# Editing an antibody Fv against a clostridial protein

The target is a Rho termination factor N-terminal domain-containing protein from Clostridium: MIKLENMNVQKIVSTEEQAEKLVSLGFKIVEEKTENNDVENFNQEELMNMTMDQLKNICKDNNLEGYSKLGKDELINFIISNFRK

The starting Fv is: VH: DVQLQESGPSLVKPSQTLSLTCSVTGDSVSRGIWSWIRKFPGNRLEYMGYVSRRLKPEYNPSLKSRISITRDTSKNQYYLDLNSVTTEDTATYYCANLYNGYWGQGTLVTVSA VL: DIVLTQSPATLSVTPGNSVSLSCRASQSIEDHLHWYQQKSHESPRLLIKYVSKLESGIPSRFRGRGRGTRFRLSINSVETEDFGMYFCQQDYVTIQTFGGGTKLEIK

The site is a stretch of helices and loops around target residues 40–56, plus K72. It mixes charges (E46, D53), polar groups (N49, Q54) and methionines (M48, M50, M52). Numbering is sequential along each chain.

Every structure and change in binding described here is computed rather than measured. Each round edits the template, the best design so far.

## Round 1: light-chain H32N

Light-chain H32 rests against target M52 and K72. Per the model, binding after H32N moves neither up nor down, and the template stays. The asparagine makes no lasting contact, so the histidine's contacts appear dispensable.

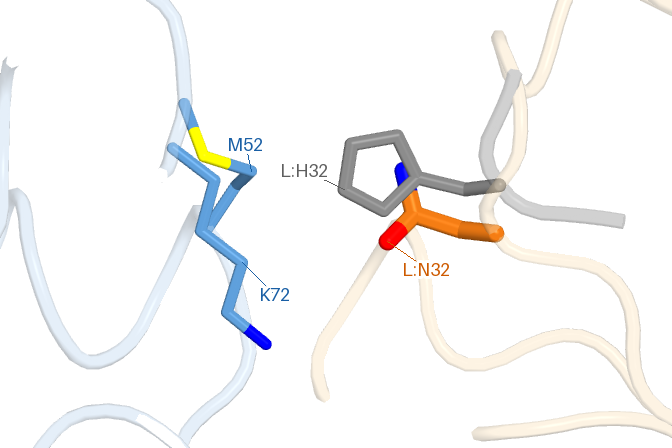
Light-chain H32N near target M52 and K72, with old side chains gray, new ones orange and target residues blue in all close-ups. The close-ups each come from a single predicted structure, whose polar contacts are dashed; a bond that most other predictions lack is treated as absent in the text.

## Round 2: heavy-chain Y99G and light-chain Y50L/Y92D/T94Y

Heavy-chain Y99 contacts target M48 and N49. Light-chain Y50 hydrogen-bonds to target K72, Y92 meets target M52, and T94 engages target T51, D53 and Q54. The binder bearing these edits is predicted to engage less tightly than the template. It cannot be placed reliably; losing three tyrosines may contribute, but no edit is isolated.

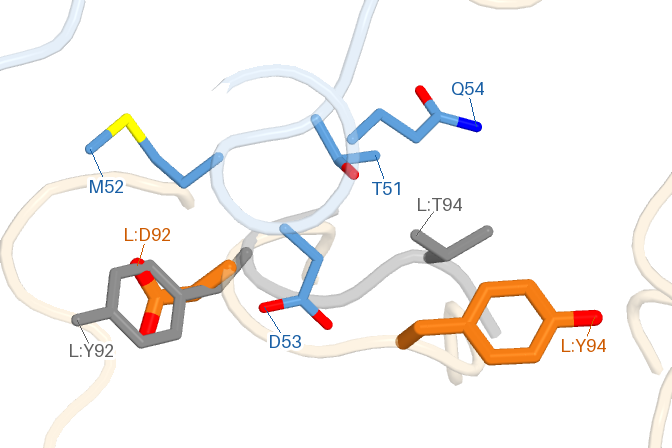
Light-chain T94Y/Y92D, overlaid on the earlier pose, near target T51, M52, D53 and Q54.

## Round 3: light-chain V93T

Light-chain V93 lies against target D53. V93T leaves the predicted hold far tighter and becomes the template. Threonine keeps that contact, while light-chain Y92 gains a hydrogen bond to target K56 and T94 loses its bonds to target T51 and D53. A hydroxyl plausibly suits the neighbouring carboxylate better than a methyl does, at little change in size.

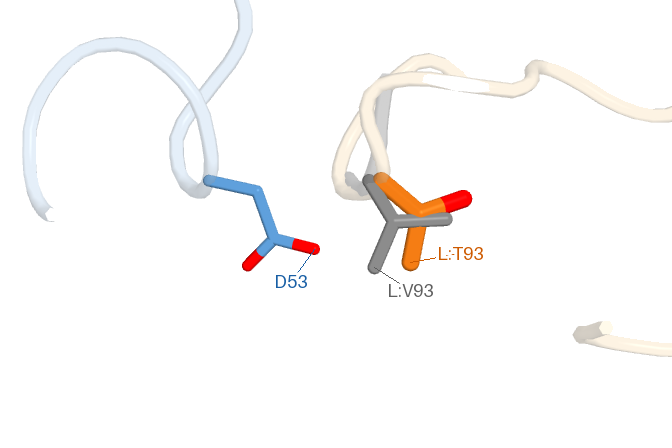
Light-chain V93T beside target D53, with the old binder overlaid on the new pose.

## Round 4: heavy-chain I33S/R54Q/Y99T and light-chain T94V

Heavy-chain I33 and Y99 cover target M48–M50. Heavy-chain R54 forms a salt bridge with target E46, contacts F42 and hydrogen-bonds to the D38 and N41 backbone. Light-chain T94 meets target Q54. The variant is predicted to be strongly affinity-lowering. No dependable pose emerges, perhaps because charge and nonpolar surface disappear together.

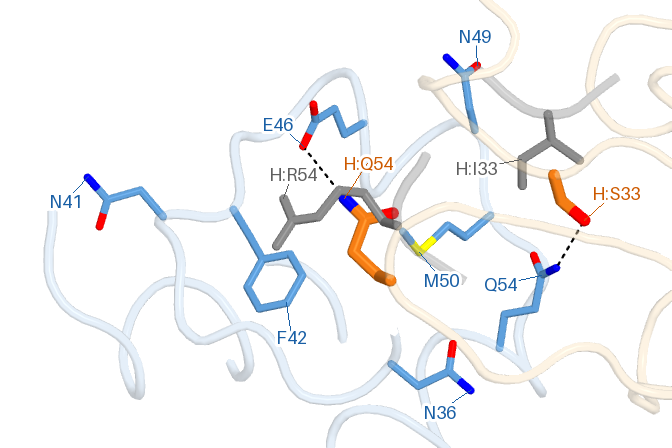
Heavy-chain R54Q/I33S near target N41, F42, E46, N49 and M50.

## Round 5: heavy-chain S30G/R53F/P57R/N97L

Heavy-chain R53 pairs with target E46, N97 grazes target N49, and S30 and P57 make no stable contact. The computed consequence is a large loss in binding. The complex is too uncertain to interpret, though phenylalanine cannot replace a salt bridge.

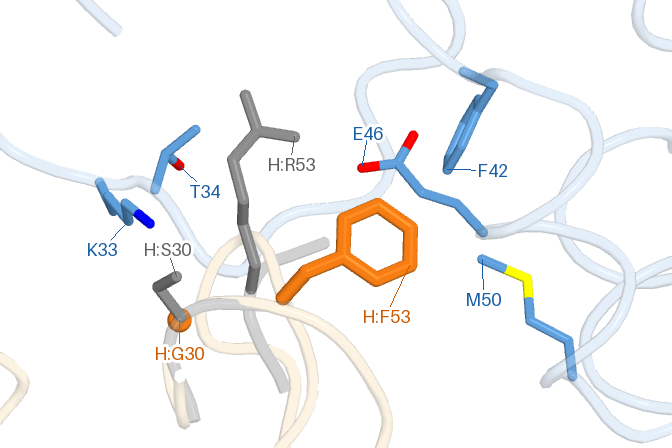
Heavy-chain R53F/S30G, overlaid on the earlier pose, near target F42, E46 and M50.

## Round 6: heavy-chain L55F

Heavy-chain L55 nestles against target M50 and Q54. Relative to the template, L55F is expected to bind far worse. The model finds no reliable arrangement, suggesting that a rigid ring fits poorly where leucine sits.

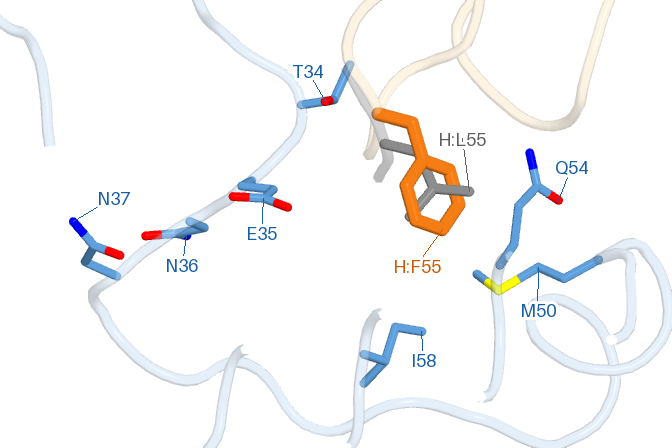
Heavy-chain L55F near target M50, Q54 and I58.

## Round 7: heavy-chain K56P

Heavy-chain K56 has no persistent target contact. Per the model, binding after K56P is about level, so the template stays. Proline makes no contact either, which probably explains the tolerance, although light-chain T94 regains its bond to target T51.

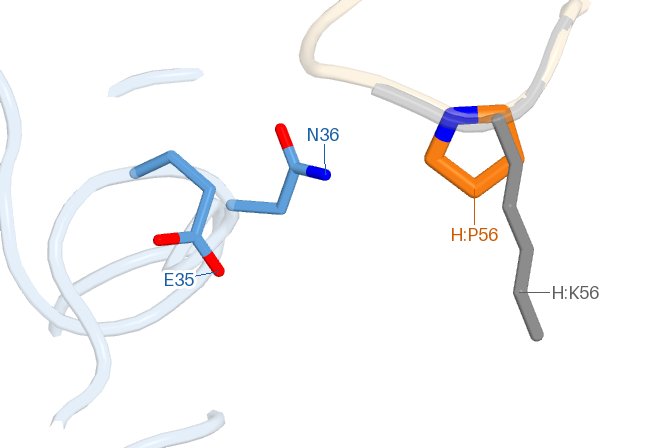
Heavy-chain K56P near target E35 and N36.

## Round 8: light-chain T94S

Light-chain T94 leans on target Q54. The binder bearing T94S is predicted to engage about as tightly as the template, which is retained. The pose shifts, and serine only brushes target T51, D53, Q54 and N57. Heavy-chain Y50 now lies against target Q54, possibly compensating.

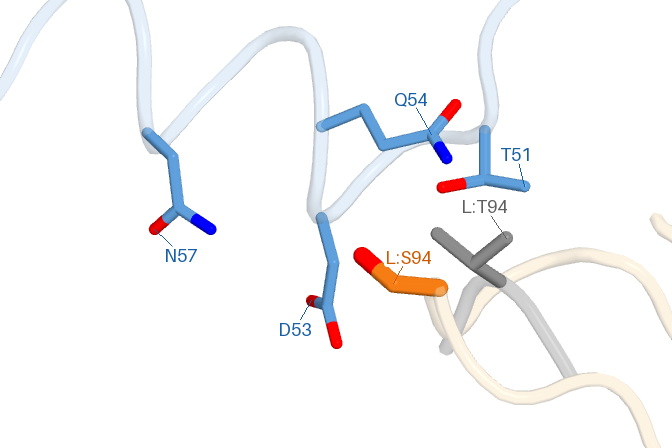
Light-chain T94S among target T51, D53, Q54 and N57.

## Round 9: heavy-chain R54Y/L55R/Y99M and light-chain T94R

Heavy-chain R54 pairs with target E46, L55 meets target M50 and Y99 covers target M48 and N49; light-chain T94 touches target Q54. These edits leave the modelled hold far looser. No credible pose results. Removing a salt bridge and putting charge beside methionine are both plausible causes.

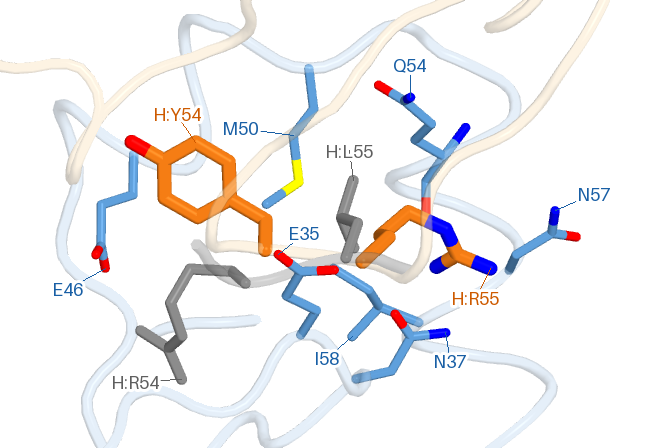
Heavy-chain R54Y/L55R, overlaid on the earlier pose, near target E46, M50 and Q54.

## Round 10: light-chain H32N

Light-chain H32 still contacts target M52 and K72, now in a template carrying V93T. Here H32N is predicted to be affinity-enhancing and is carried forward. Asparagine only skims both residues, while heavy-chain I33 loses contact with target N49 and light-chain T93 with target D53. These contacts do not explain the gain, but comparison with round 1 suggests that an edit's effect depends on its background.

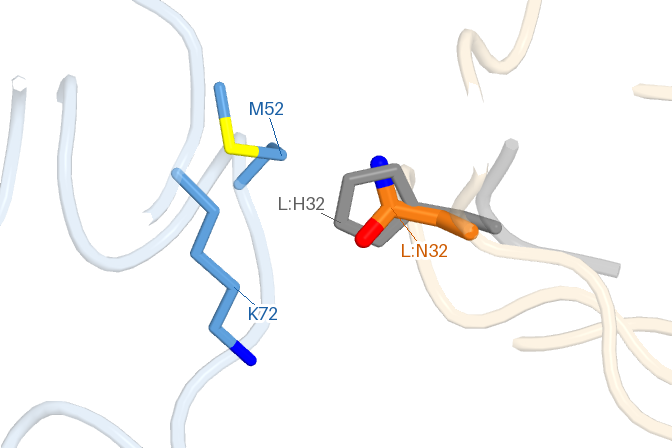
Light-chain H32N beside target M52 and K72.

## Round 11: heavy-chain L55Y

Heavy-chain L55 remains against target M50 and Q54. The computed consequence of L55Y is a large loss in binding. As with phenylalanine, placement is unreliable, strengthening the inference that aromatic rings do not fit here.

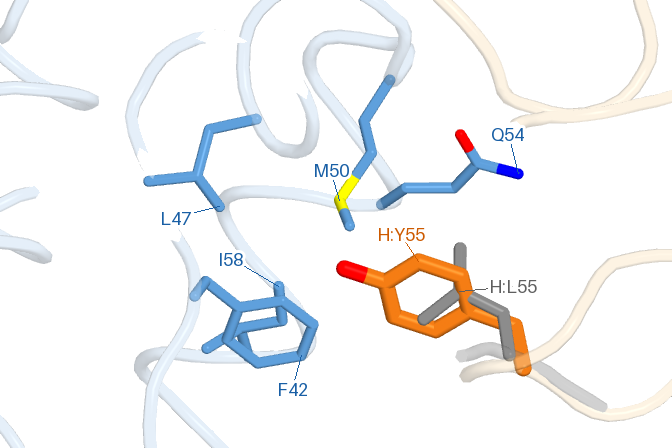
Heavy-chain L55Y, overlaid on the earlier pose, near target F42, M50, Q54 and I58.

## Round 12: light-chain Y50W

Light-chain Y50 hydrogen-bonds to target K72. Relative to the template, Y50W is expected to bind worse. Tryptophan makes no lasting contact and lacks a hydroxyl to accept lysine's hydrogen bond. Restored contacts from light-chain T93 and T94 apparently do not compensate.

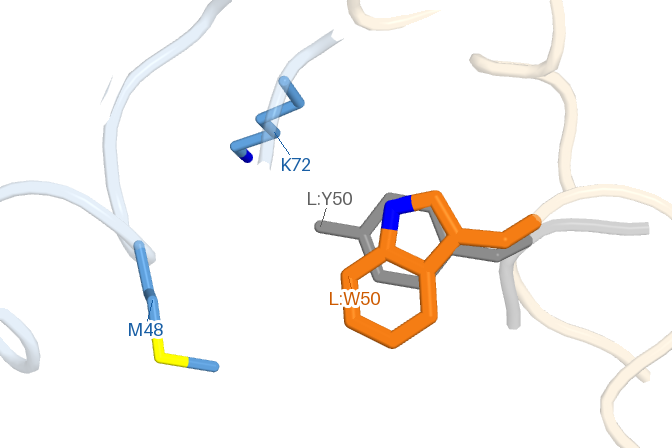
Light-chain Y50W near target M48 and K72.

## Round 13: heavy-chain E58S

Heavy-chain E58 just reaches target Q54. Per the model, binding after E58S moves downward. Serine makes no stable contact, though other residues gain some. Glutamate's reach or charge may matter, but so faint a contact explains little.

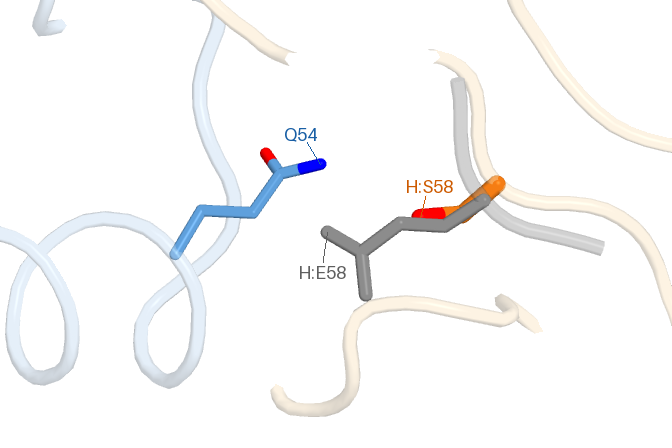
Heavy-chain E58S near target Q54.

## Round 14: heavy-chain Y99W

Heavy-chain Y99 lies over target M48 and N49. The binder bearing Y99W is predicted to engage less tightly than the template. Tryptophan keeps both partners, so the contact pattern gives no reason; the larger ring may fit less comfortably.

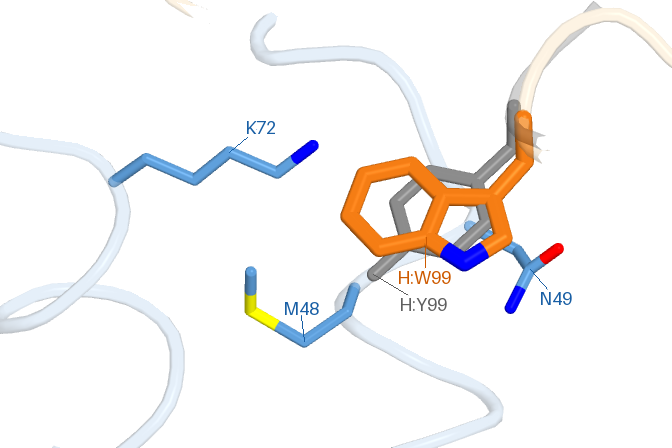
Heavy-chain Y99W near target M48, N49 and K72, with the old binder overlaid on the new pose.

## Round 15: heavy-chain R54K

Heavy-chain R54 engages target F42, E46 and the D38 and N41 backbone. R54K leaves the predicted hold about as it was, and the template stays. Lysine keeps all of these except the D38 bond, suggesting that a long, positive side chain suffices.

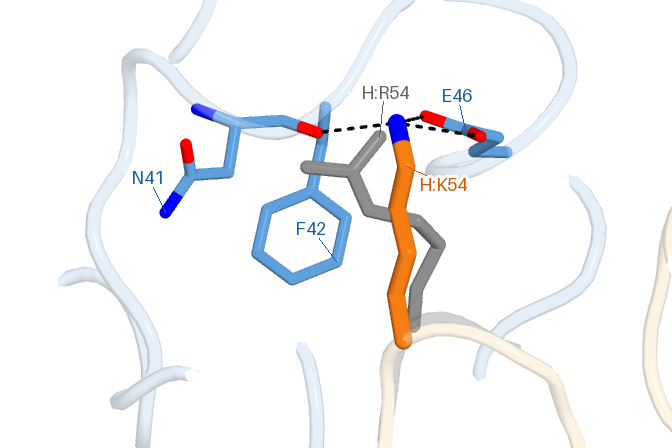
Heavy-chain R54K near target N41, F42 and E46, with the old binder overlaid on the new pose.

## Round 16: light-chain D91Y

Light-chain D91 lightly contacts target T51 and M52. D91Y is predicted to be affinity-preserving and is not adopted. Tyrosine spreads over target N49–T51 and hydrogen-bonds to the N49 backbone. More contact need not mean tighter binding, perhaps because burying polar groups also costs hydration.

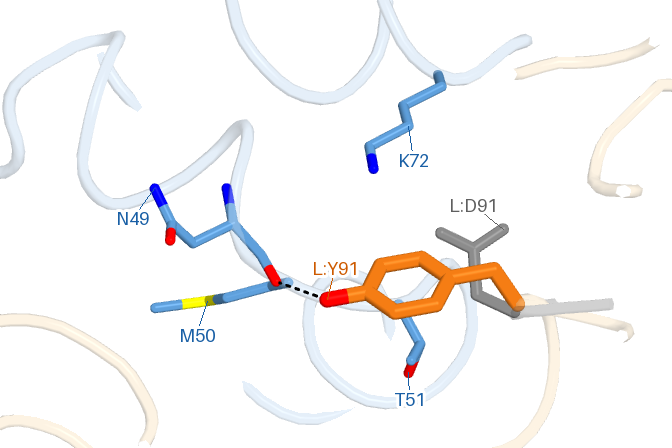
Light-chain D91Y near target N49, M50, T51 and K72.

## Round 17: heavy-chain G32L/K56P/Y99A and light-chain I29V

Heavy-chain G32 grazes target N49 and Y99 covers target M48 and N49; heavy-chain K56 and light-chain I29 have no regular partner. The computed consequence is a gain in binding, and all four edits are carried forward.

Heavy-chain L32 lies against target E45 and N49, while A99 keeps only N49. Heavy-chain R31 gains a salt bridge to target E45, and I33 gains side-chain contact and a backbone hydrogen bond with target N49. The proline and valine make no lasting contact. Shifting bulk from heavy-chain position 99 to 32 may seat the first heavy-chain loop more closely, but no edit can be credited alone.

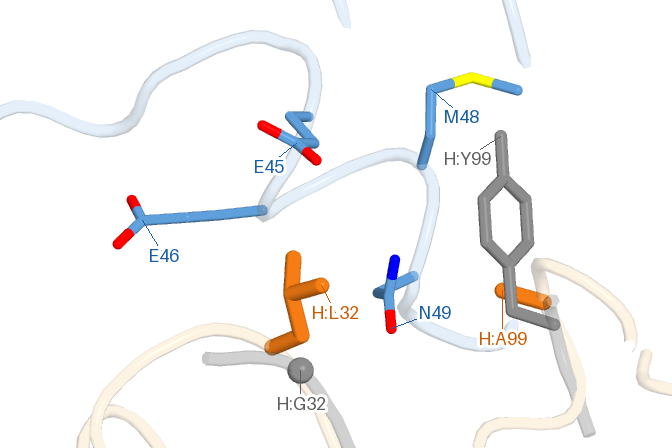
Heavy-chain Y99A/G32L near target E45, E46, M48 and N49.

## The resulting design

The best design carries heavy-chain G32L/K56P/Y99A and light-chain I29V/H32N/V93T. It is predicted to bind far better than the start, with a confidently modelled interface.

Its sequence is: VH: DVQLQESGPSLVKPSQTLSLTCSVTGDSVSRLIWSWIRKFPGNRLEYMGYVSRRLPPEYNPSLKSRISITRDTSKNQYYLDLNSVTTEDTATYYCANLANGYWGQGTLVTVSA VL: DIVLTQSPATLSVTPGNSVSLSCRASQSVEDNLHWYQQKSHESPRLLIKYVSKLESGIPSRFRGRGRGTRFRLSINSVETEDFGMYFCQQDYTTIQTFGGGTKLEIK

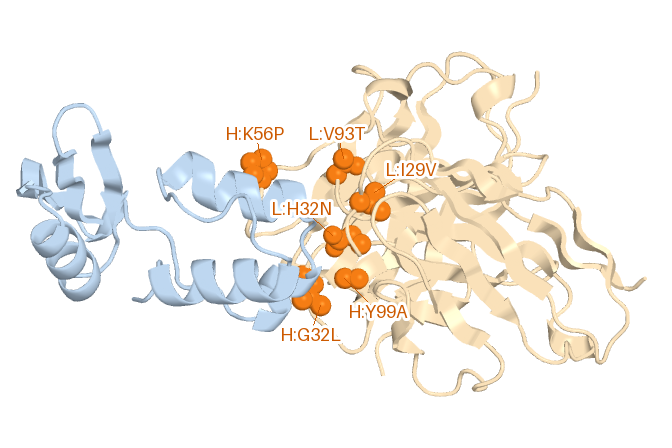
The final complex, with the target pale blue, the binder pale orange and side chains differing from the start as orange spheres.

## What the predictions favor

The predictions favor positive side chains facing target E45 and E46: heavy-chain R31, R53 and R54, with lysine acceptable at 54. Around target N49 and M50 they favor aliphatic residues, namely heavy-chain L32, I33, L55 and A99, although L32 and A99 are tested only together. Heavy-chain N97 and Y50 supply hydrogen bonds to target N49 and Q54, respectively.

On the light chain, Y50 bonds to target K72, and Y92 bonds to target K56 and the M52–D53 backbone. Small polar residues suit light-chain positions 93 and 94, and position 32 once T93 is present.

The predictions disfavor aromatic rings at heavy-chain 55, tryptophan at heavy-chain 99 or light-chain 50, and serine in place of heavy-chain E58. Every combination that removes the charge at heavy-chain 53 or 54 also fares far worse, so those charges are best kept.